# Mutating a nanobody against a HesB/YadR/YfhF-family protein

The target is a HesB/YadR/YfhF-family protein from Actinomycetes, or possibly one domain of it.

Target sequence: MLTISESAAEVIKLVLVGGDSSEGSGLRIAPAGDGLQASIASAPEATDQVVEASGIRVFLEEQVAQLLDDKTLDAERDANGELALAVRD

Starting nanobody (VHH, 122 residues): QVQLQESGGGLVQAGGSLRLSCAVSGSTRSILIMDWYRQAPGKQRELVASLYRNGRTDYADSVKGRFTITRDNAKNTVYLQMNSLKPEDTAVYYCHATRLASLAPLELRSYWGQGTQVTVSS

Backbone model:
């Protein structure tokens, strides 16, 4: 199961509030091209794995849930100040 | 788009105080985090203080208890109050914003001011 760090959960909370997202919304992670893409979704898809932490929900596309098993979703700032969600071991 | 303009830098003696201002314009409703960074000559840029939209603040250990980040929403201005200044606080101070640009796909954008010089003499 994907672990969600406190810093990632705080970023997701800020985004959900800042985007005026509906109750039940969460961060959805799905395949896009050769990688993964995160989006705010109002609900999980039927086959998504739902991970709850710190008052937020993450929806993992079925194959993504297997790929990210035993990983951690974290929030990082790069050298240019860009804040991003990133997966780590 | 977001534009950030710093002011209030200058020369001050050790032990003194300065208040930096960051005027914020553009798409201000979508800003999630306002930060102050600083960069001393020959050093990497470092995060000094953060103010989150929900009111939470964070500070670098080197400035805790001496610096305070605040916001005046009516003026769209963020401040850094710097007290008990030390020579090691000498740097260019930058205002920085993280803006929510898109929900699907999730996009967060970074914006920087031009910087203001703070020089603390011994």
């Amino acid at each position: 199961m994907l672990t969600i760090s406190e810093s990632a959960a705080e970023v997701i909370k800020l985004v959900l509030v800042g985007g005026d997202s509906s109750e039940g919304s969460g961060l959805r992670i799905a395949p896009a091209g050769d990688g993964l893409q995160a989006s705010i979704a109002s609900a999980p898809e039927a086959t998504d794995q739902v991970v709850e932490a710190s008052g937020i929900r993450v929806f993992l596309e079925e194959q993504v849930a297997q790929l990210l098993d035993d990983k951690t979703l974290d929030a990082e700032r790069d050298a240019n100040g860009e804040l991003a969600l990133a997966v780590r071991d | 788009q977001v534009q950030l303009q710093e002011s209030g830098g200058g020369l001050v003696q050790a032990g003194g105080s300065l208040r930096l201002s960051c005027a914020v314009s553009g798409s201000t409703r979508s800003i999630l985090i306002m930060d102050w960074y600083r960069q001393a000559p020959g050093k990497q840029r470092e995060l000094v203080a953060s103010l989150y939209r929900n009111g939470r603040t964070d500070y670098a250990d080197s400035v805790k208890g001496r610096f305070t980040i605040t916001r005046d929403n009516a003026k769209n201005t963020v401040y850094l109050q710097m007290n008990s200044l030390k020579p090691e606080d000498t740097a260019v101070y930058y205002c920085h914003a993280t803006r929510l640009a898109s929900l699907a796909p999730l996009e967060l954008r970074s914006y920087w001011g031009q910087g203001t010089q703070v020089t603390v003499s011994s």

Numbering runs sequentially along each chain rather than following an antibody scheme. The structures, and the effect of each mutation, are inferred from computed predictions rather than measured.

The nanobody's L32 and I33 (CDR1), Y52 (CDR2), and L100 and L106 (CDR3) gather around L14 and V15 on a target helix. CDR3 also forms backbone hydrogen bonds with the target's strand at A38 and I40, and rests against target residues 80 to 83. The nanobody's D35 and R56 form salt bridges with the target's R77 and E10, respectively.

Each trial mutates the parent sequence, meaning the best design so far, and is compared with it.

## CDR2 and CDR3 along the helix

What does Y52H do in CDR2? The variant is predicted to bind far more weakly. In the parent, Y52 lies against the target's L14, while with histidine the model finds no reliable placement for the nanobody. A smaller, more polar ring is probably a poorer cover for leucine.

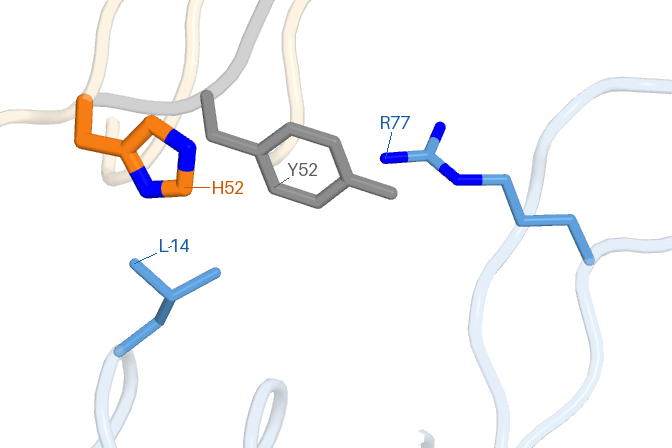
Y52H near the target's L14 and R77, with the old side chain gray, the new one orange and target residues blue. The close-ups each come from a single predicted structure, whose polar contacts are dashed; the discussion ignores those that don't recur across predictions.

How does the CDR3 pair L100F/L106R fare? Predicted binding is much weaker. Both leucines touch the target's V15, and L106 also pairs its backbone with the target's A38. The variant has no dependable pose. Placing a charge against valine could be costly, but so could the bulkier ring, and this trial cannot separate them.

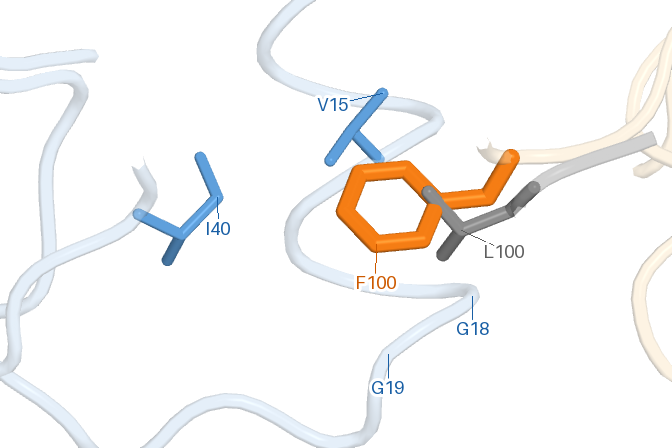
L100F laid onto the parent's pose, near the target's V15, G18, G19 and I40.

What about L106Y alone? It is predicted to bind far more weakly, and its docking is uncertain. Tyrosine could in principle keep the backbone hydrogen bond to the target's A38, which points to the side chain. The space beside the target's V15 may suit leucine better than a long ring with a polar tip.

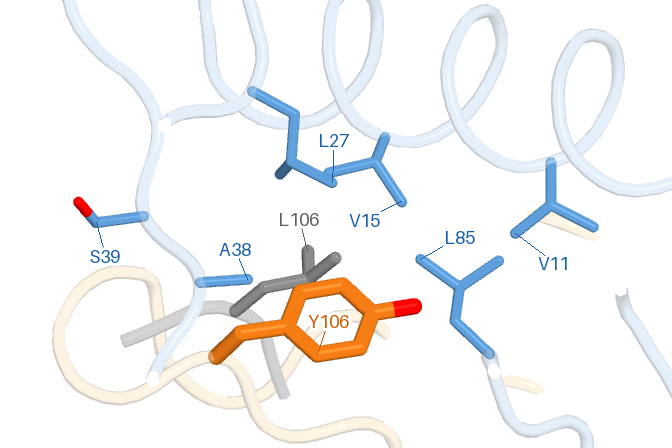
L106Y among the target's V11, V15, L27, A38, S39 and L85.

What follows from Y52I/R56Q in CDR2? The model expects much weaker binding and settles on no clear arrangement. Isoleucine stays hydrophobic but lacks the flat face that Y52 offers the target's L14. Glutamine cannot reproduce R56's salt bridge to the target's E10. Either loss could matter.

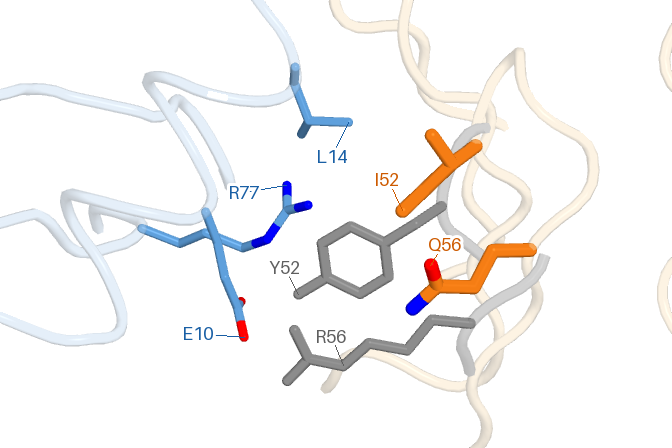
Y52I/R56Q beside the target's E10, L14 and R77.

## CDR3 between helix and strand

How does L108F, late in CDR3, compare? This variant is predicted to bind more tightly. The leucine touches the target's L83, whereas phenylalanine also reaches the target's V11 and V15. The ring appears to fill a hydrophobic gap between strand and helix.

Elsewhere, the nanobody's N54 gains contact with the target's L14, its L32 eases away from the helix, and its L47 leaves the target's R77. L108F joins the parent sequence.

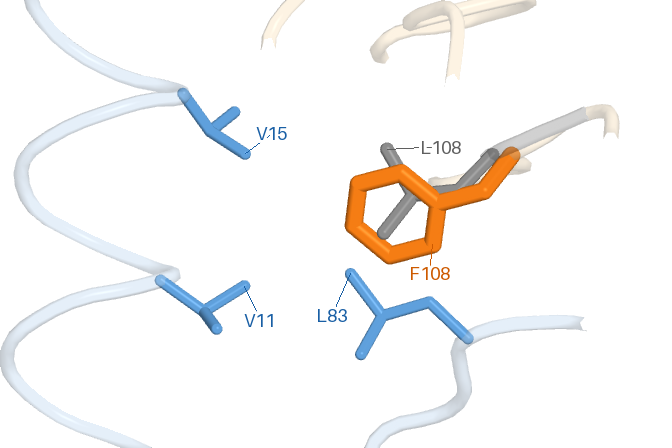
L108F with the target's V11, V15 and L83.

What is the effect of L100Y/F108N in CDR3? Far weaker binding is predicted, with no trustworthy pose. A small polar amide replaces the ring that spans the target's V11, V15 and L83, a plausible cause. Tyrosine also adds bulk where L100 meets the target's V15, and its share is unknown.

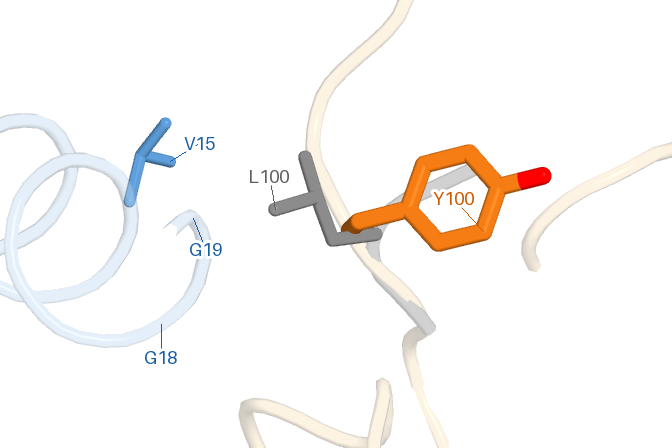
L100Y superimposed on the parent's pose, beside the target's V15, G18 and G19.

Does A101V in CDR3 make a difference? The variant is predicted to bind about as tightly as the parent. Neither alanine nor valine keeps steady contact with the target, so the added hydrophobic surface has no partner. The nanobody's L32 regains the target's L14 without evident benefit, and A101 stays.

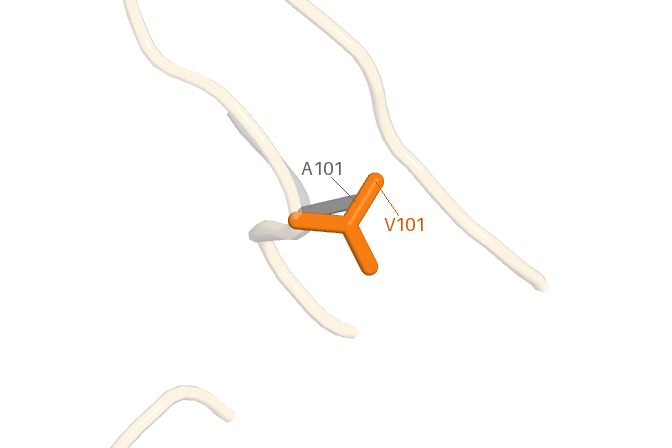
A101V, with no target residue close enough to be drawn.

What happens with F108W? Predicted binding becomes much weaker, and the nanobody can no longer be placed with confidence. Phenylalanine already reaches the target's V11, V15 and L83, so tryptophan's double ring may not fit between them. Since leucine also does less well than phenylalanine, this site seems to prefer a particular size and shape.

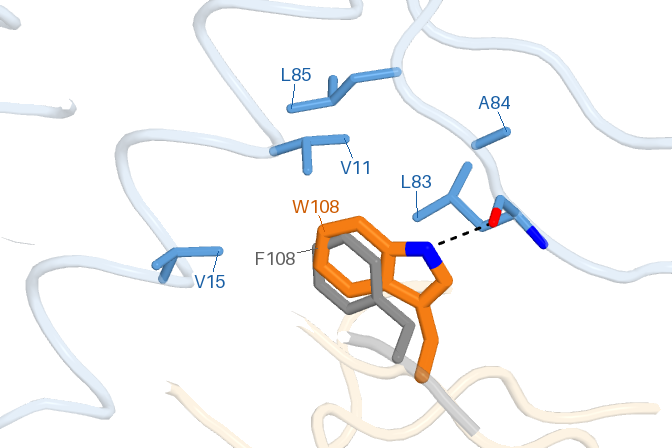
F108W near the target's V11, V15, L83, A84 and L85.

## The helix face and the surface around target R77

How does L32F/D35Q/N54W, in CDR1 and CDR2, perform? It is predicted to bind far more weakly. In the parent, L32 only grazes the target's L14 and V15, N54 rests on that same L14, and D35 pairs with the target's R77. The variant's pose is unresolved. The lost charge pair, crowding by the new rings, or both could be responsible.

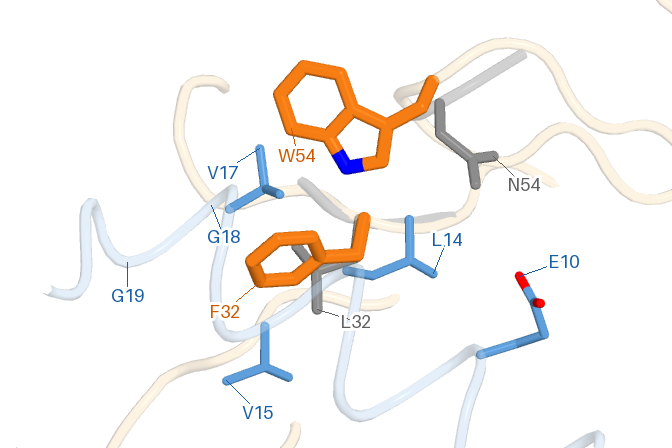
N54W and L32F laid onto the parent's pose, along the target's E10, L14, V15 and V17 to G19.

What does H96S do at the start of CDR3? The prediction is for much weaker binding, with no well-defined complex. H96 lies against the target's G81. Glycine has no side chain, so a ring can approach its backbone closely, and serine is probably too short to supply that contact.

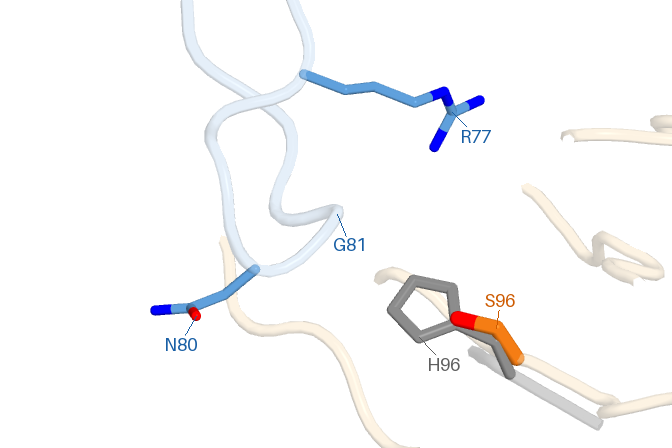
H96S near the target's R77, N80 and G81.

What comes of D35Y/Y52F/T98I, with a mutation in each CDR? This combination is predicted to bind far more weakly and yields no convincing pose. It removes the charge facing the target's R77, the hydroxyl from the ring on the target's L14, and the hydroxyl of T98, which touches the target's L83. The broken salt bridge is a reasonable suspect, but is not tested alone.

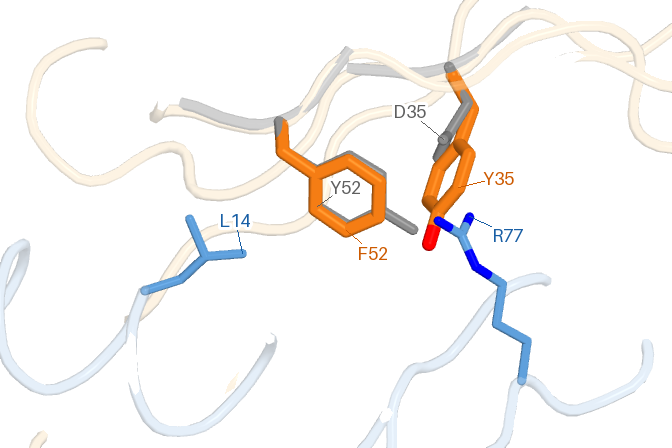
Y52F and D35Y overlaid on the parent's pose, with the target's L14 and R77.

How does F108I/R109Y in CDR3 turn out? Binding is predicted to be far weaker. The nanobody still docks, but isoleucine only skims the target's V15, E82 and L83, where phenylalanine sits firmly on V11, V15 and L83. Tyrosine, like the arginine before it, hardly reaches the target's E82.

The nanobody's I33 and L106 gain packing while its N54 loses some. The poorer filling at position 108 seems the likeliest explanation, though R109Y may contribute.

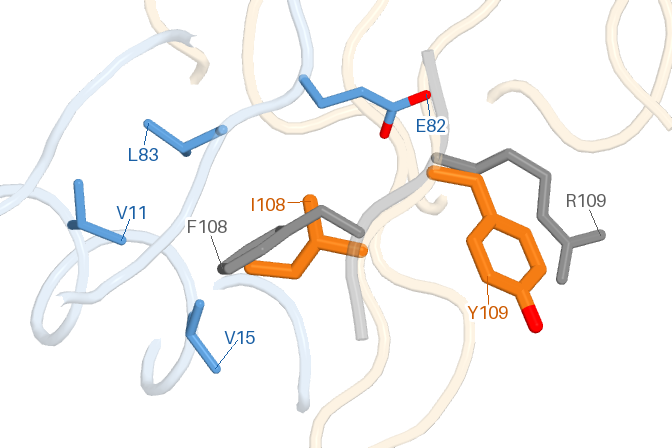
F108I/R109Y beside the target's V11, V15, E82 and L83.

And the CDR3 combination T98P/A104S/F108Y? The model predicts much weaker binding and leaves the docking in doubt. Proline constrains the backbone where T98 meets the target's L83, and tyrosine brings a hydroxyl into F108's hydrophobic site. Either could hurt. A104 only brushes the target's S39 and I40, but the serine cannot be judged separately.

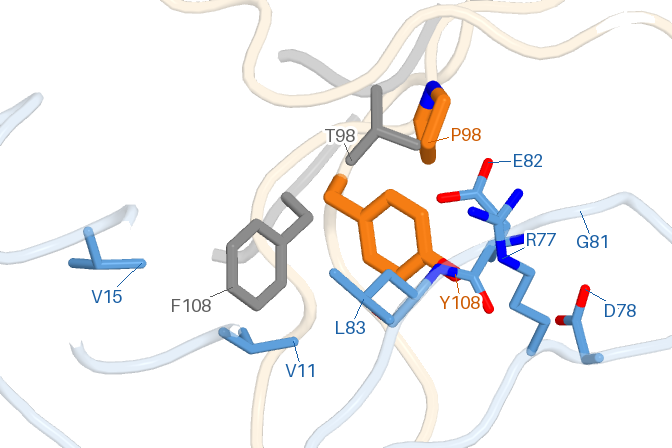
F108Y and T98P placed on the parent's pose, near the target's V11, V15, R77 and G81 to L83.

What does R56I/F108N do across CDR2 and CDR3? It is predicted to bind far more weakly, with no reliable pose. In this parent, R56 makes only marginal contact with the target's E10, while F108 is well seated on the target's V11, V15 and L83. Both variants carrying F108N fare badly, which suggests that asparagine suits this site poorly, although neither isolates it.

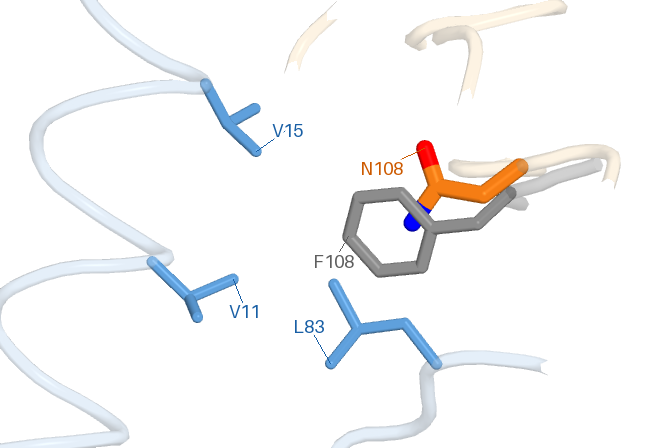
F108N laid onto the parent's pose, among the target's V11, V15 and L83.

## The edges of the interface

How does N54D/A104D, in CDR2 and CDR3, compare? Tighter binding is predicted. D54 touches the target's L14 just as asparagine does. D104 turns alanine's glancing contact into packing and a hydrogen bond with the target's S39, whose hydroxyl is a natural partner for a carboxylate.

The nanobody's L32 also settles onto the target's V15, and its I33 onto the target's L14 and R77. The new hydrogen bond may help, but the gain belongs to the pair, and both mutations enter the parent sequence.

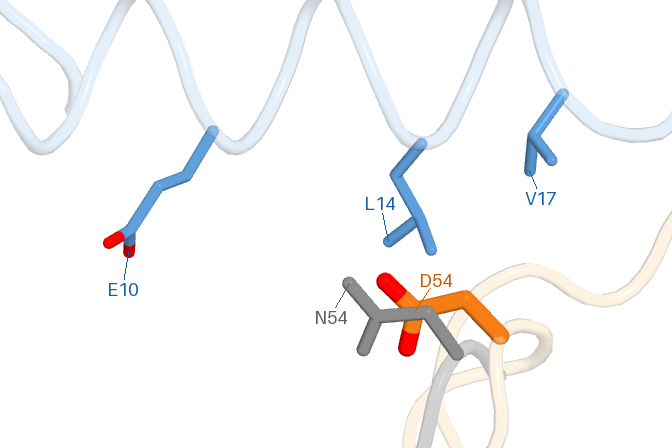
N54D near the target's E10, L14 and V17.

What is the result of R53I/L103T/R109E, in CDR2 and CDR3? The variant is predicted to bind more tightly. R53 hydrogen bonds to the target's backbone at L14 and V15 and rests on its L14 and G18. Isoleucine gives up those bonds and lies on the target's L14 and V17, a good hydrophobic match. T103 keeps leucine's packing and backbone bond with the target's I40, and neither residue at 109 makes steady contact.

The nanobody's L106 adds packing on the target's A38, while its D54 leaves the target's L14. The contacts do not reveal which mutation matters most, and all three are carried forward.

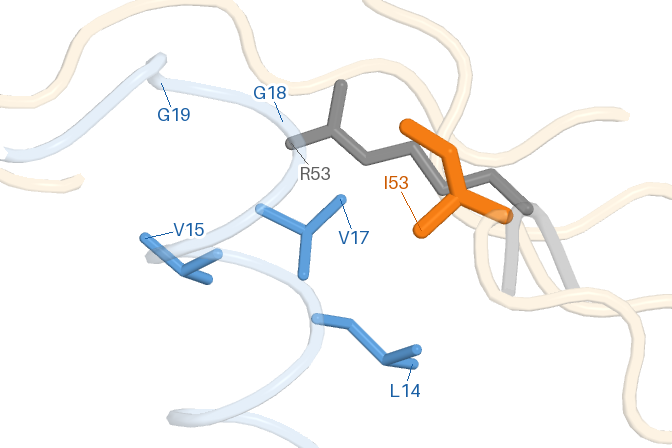
R53I beside the target's L14, V15, V17, G18 and G19.

What does H96Y/L100N do in CDR3? It is predicted to bind more weakly. Tyrosine keeps histidine's contact with the target's G81 and adds hydrogen bonds to the target's backbone at N80, G81 and E82. Asparagine, however, scarcely touches the target's V15, whereas L100 covers both V15 and G18.

The rest of the loop rearranges: T103 trades the target's I40 for a bond to its Q37, D104 loses packing on the target's S39, and P105 meets the target's L27 and A38. The lost packing and altered strand pairing may outweigh the new bonds. The parent sequence is kept.

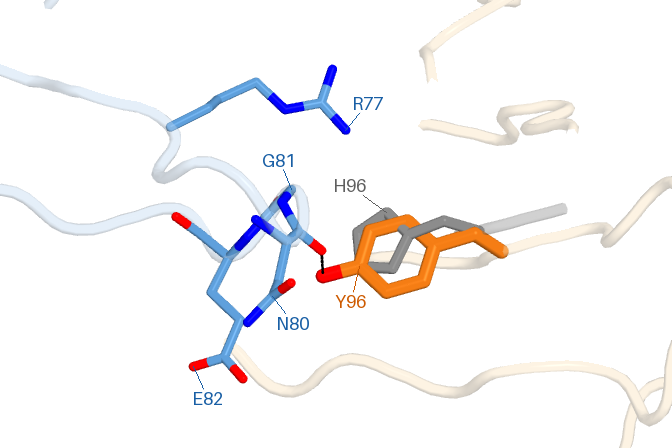
H96Y near the target's R77, N80, G81 and E82.

## The assembled interface

The best design carries R53I/N54D/L103T/A104D/L108F/R109E. It is predicted to bind far more tightly than the starting nanobody, and its interface is modelled with confidence.

Final sequence: QVQLQESGGGLVQAGGSLRLSCAVSGSTRSILIMDWYRQAPGKQRELVASLYIDGRTDYADSVKGRFTITRDNAKNTVYLQMNSLKPEDTAVYYCHATRLASTDPLEFESYWGQGTQVTVSS

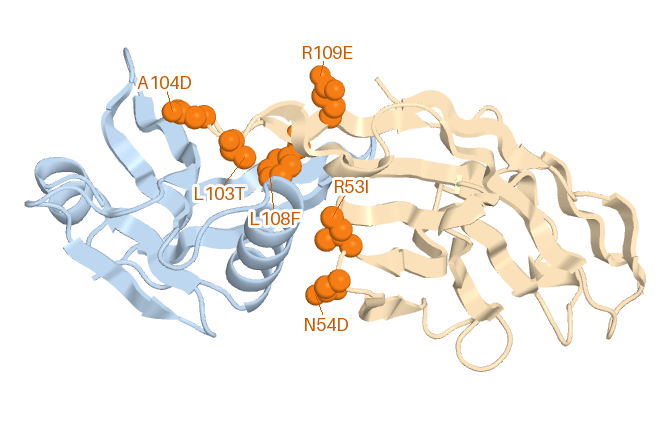
The whole final complex, with the target pale blue, the nanobody pale orange and the side chains that differ from the start as orange spheres.

## What this target wants from a binder

The predictions favor well-fitted hydrophobic side chains around the target's L14, V15 and L83. The clearest preference is phenylalanine at nanobody position 108, between helix and strand. Single mutations also support tyrosine at 52 against the target's L14, leucine at 106 against its V15 and A38, and histidine at 96 against its G81. Leucine at 100 and isoleucine at 53 extend the cover along the helix, though their evidence comes only from combined mutations.

Around this core, the favored design pairs the backbone of nanobody residues 103 and 106 with the target's I40 and A38, and places D104 by the target's S39. It keeps D35 and Y37 facing the target's R77, R56 facing its E10, and S110 and W112 hydrogen bonded to its N80 backbone.

The predictions argue against oversized rings at nanobody positions 106 and 108, histidine at 52 and serine at 96. More tentatively, they discourage polar replacements at 100 and 108 and loss of the charge at 35. Extra hydrophobic bulk at 101, away from the target, brings no predicted gain, and added hydrogen bonds do not guarantee one when packing is lost elsewhere.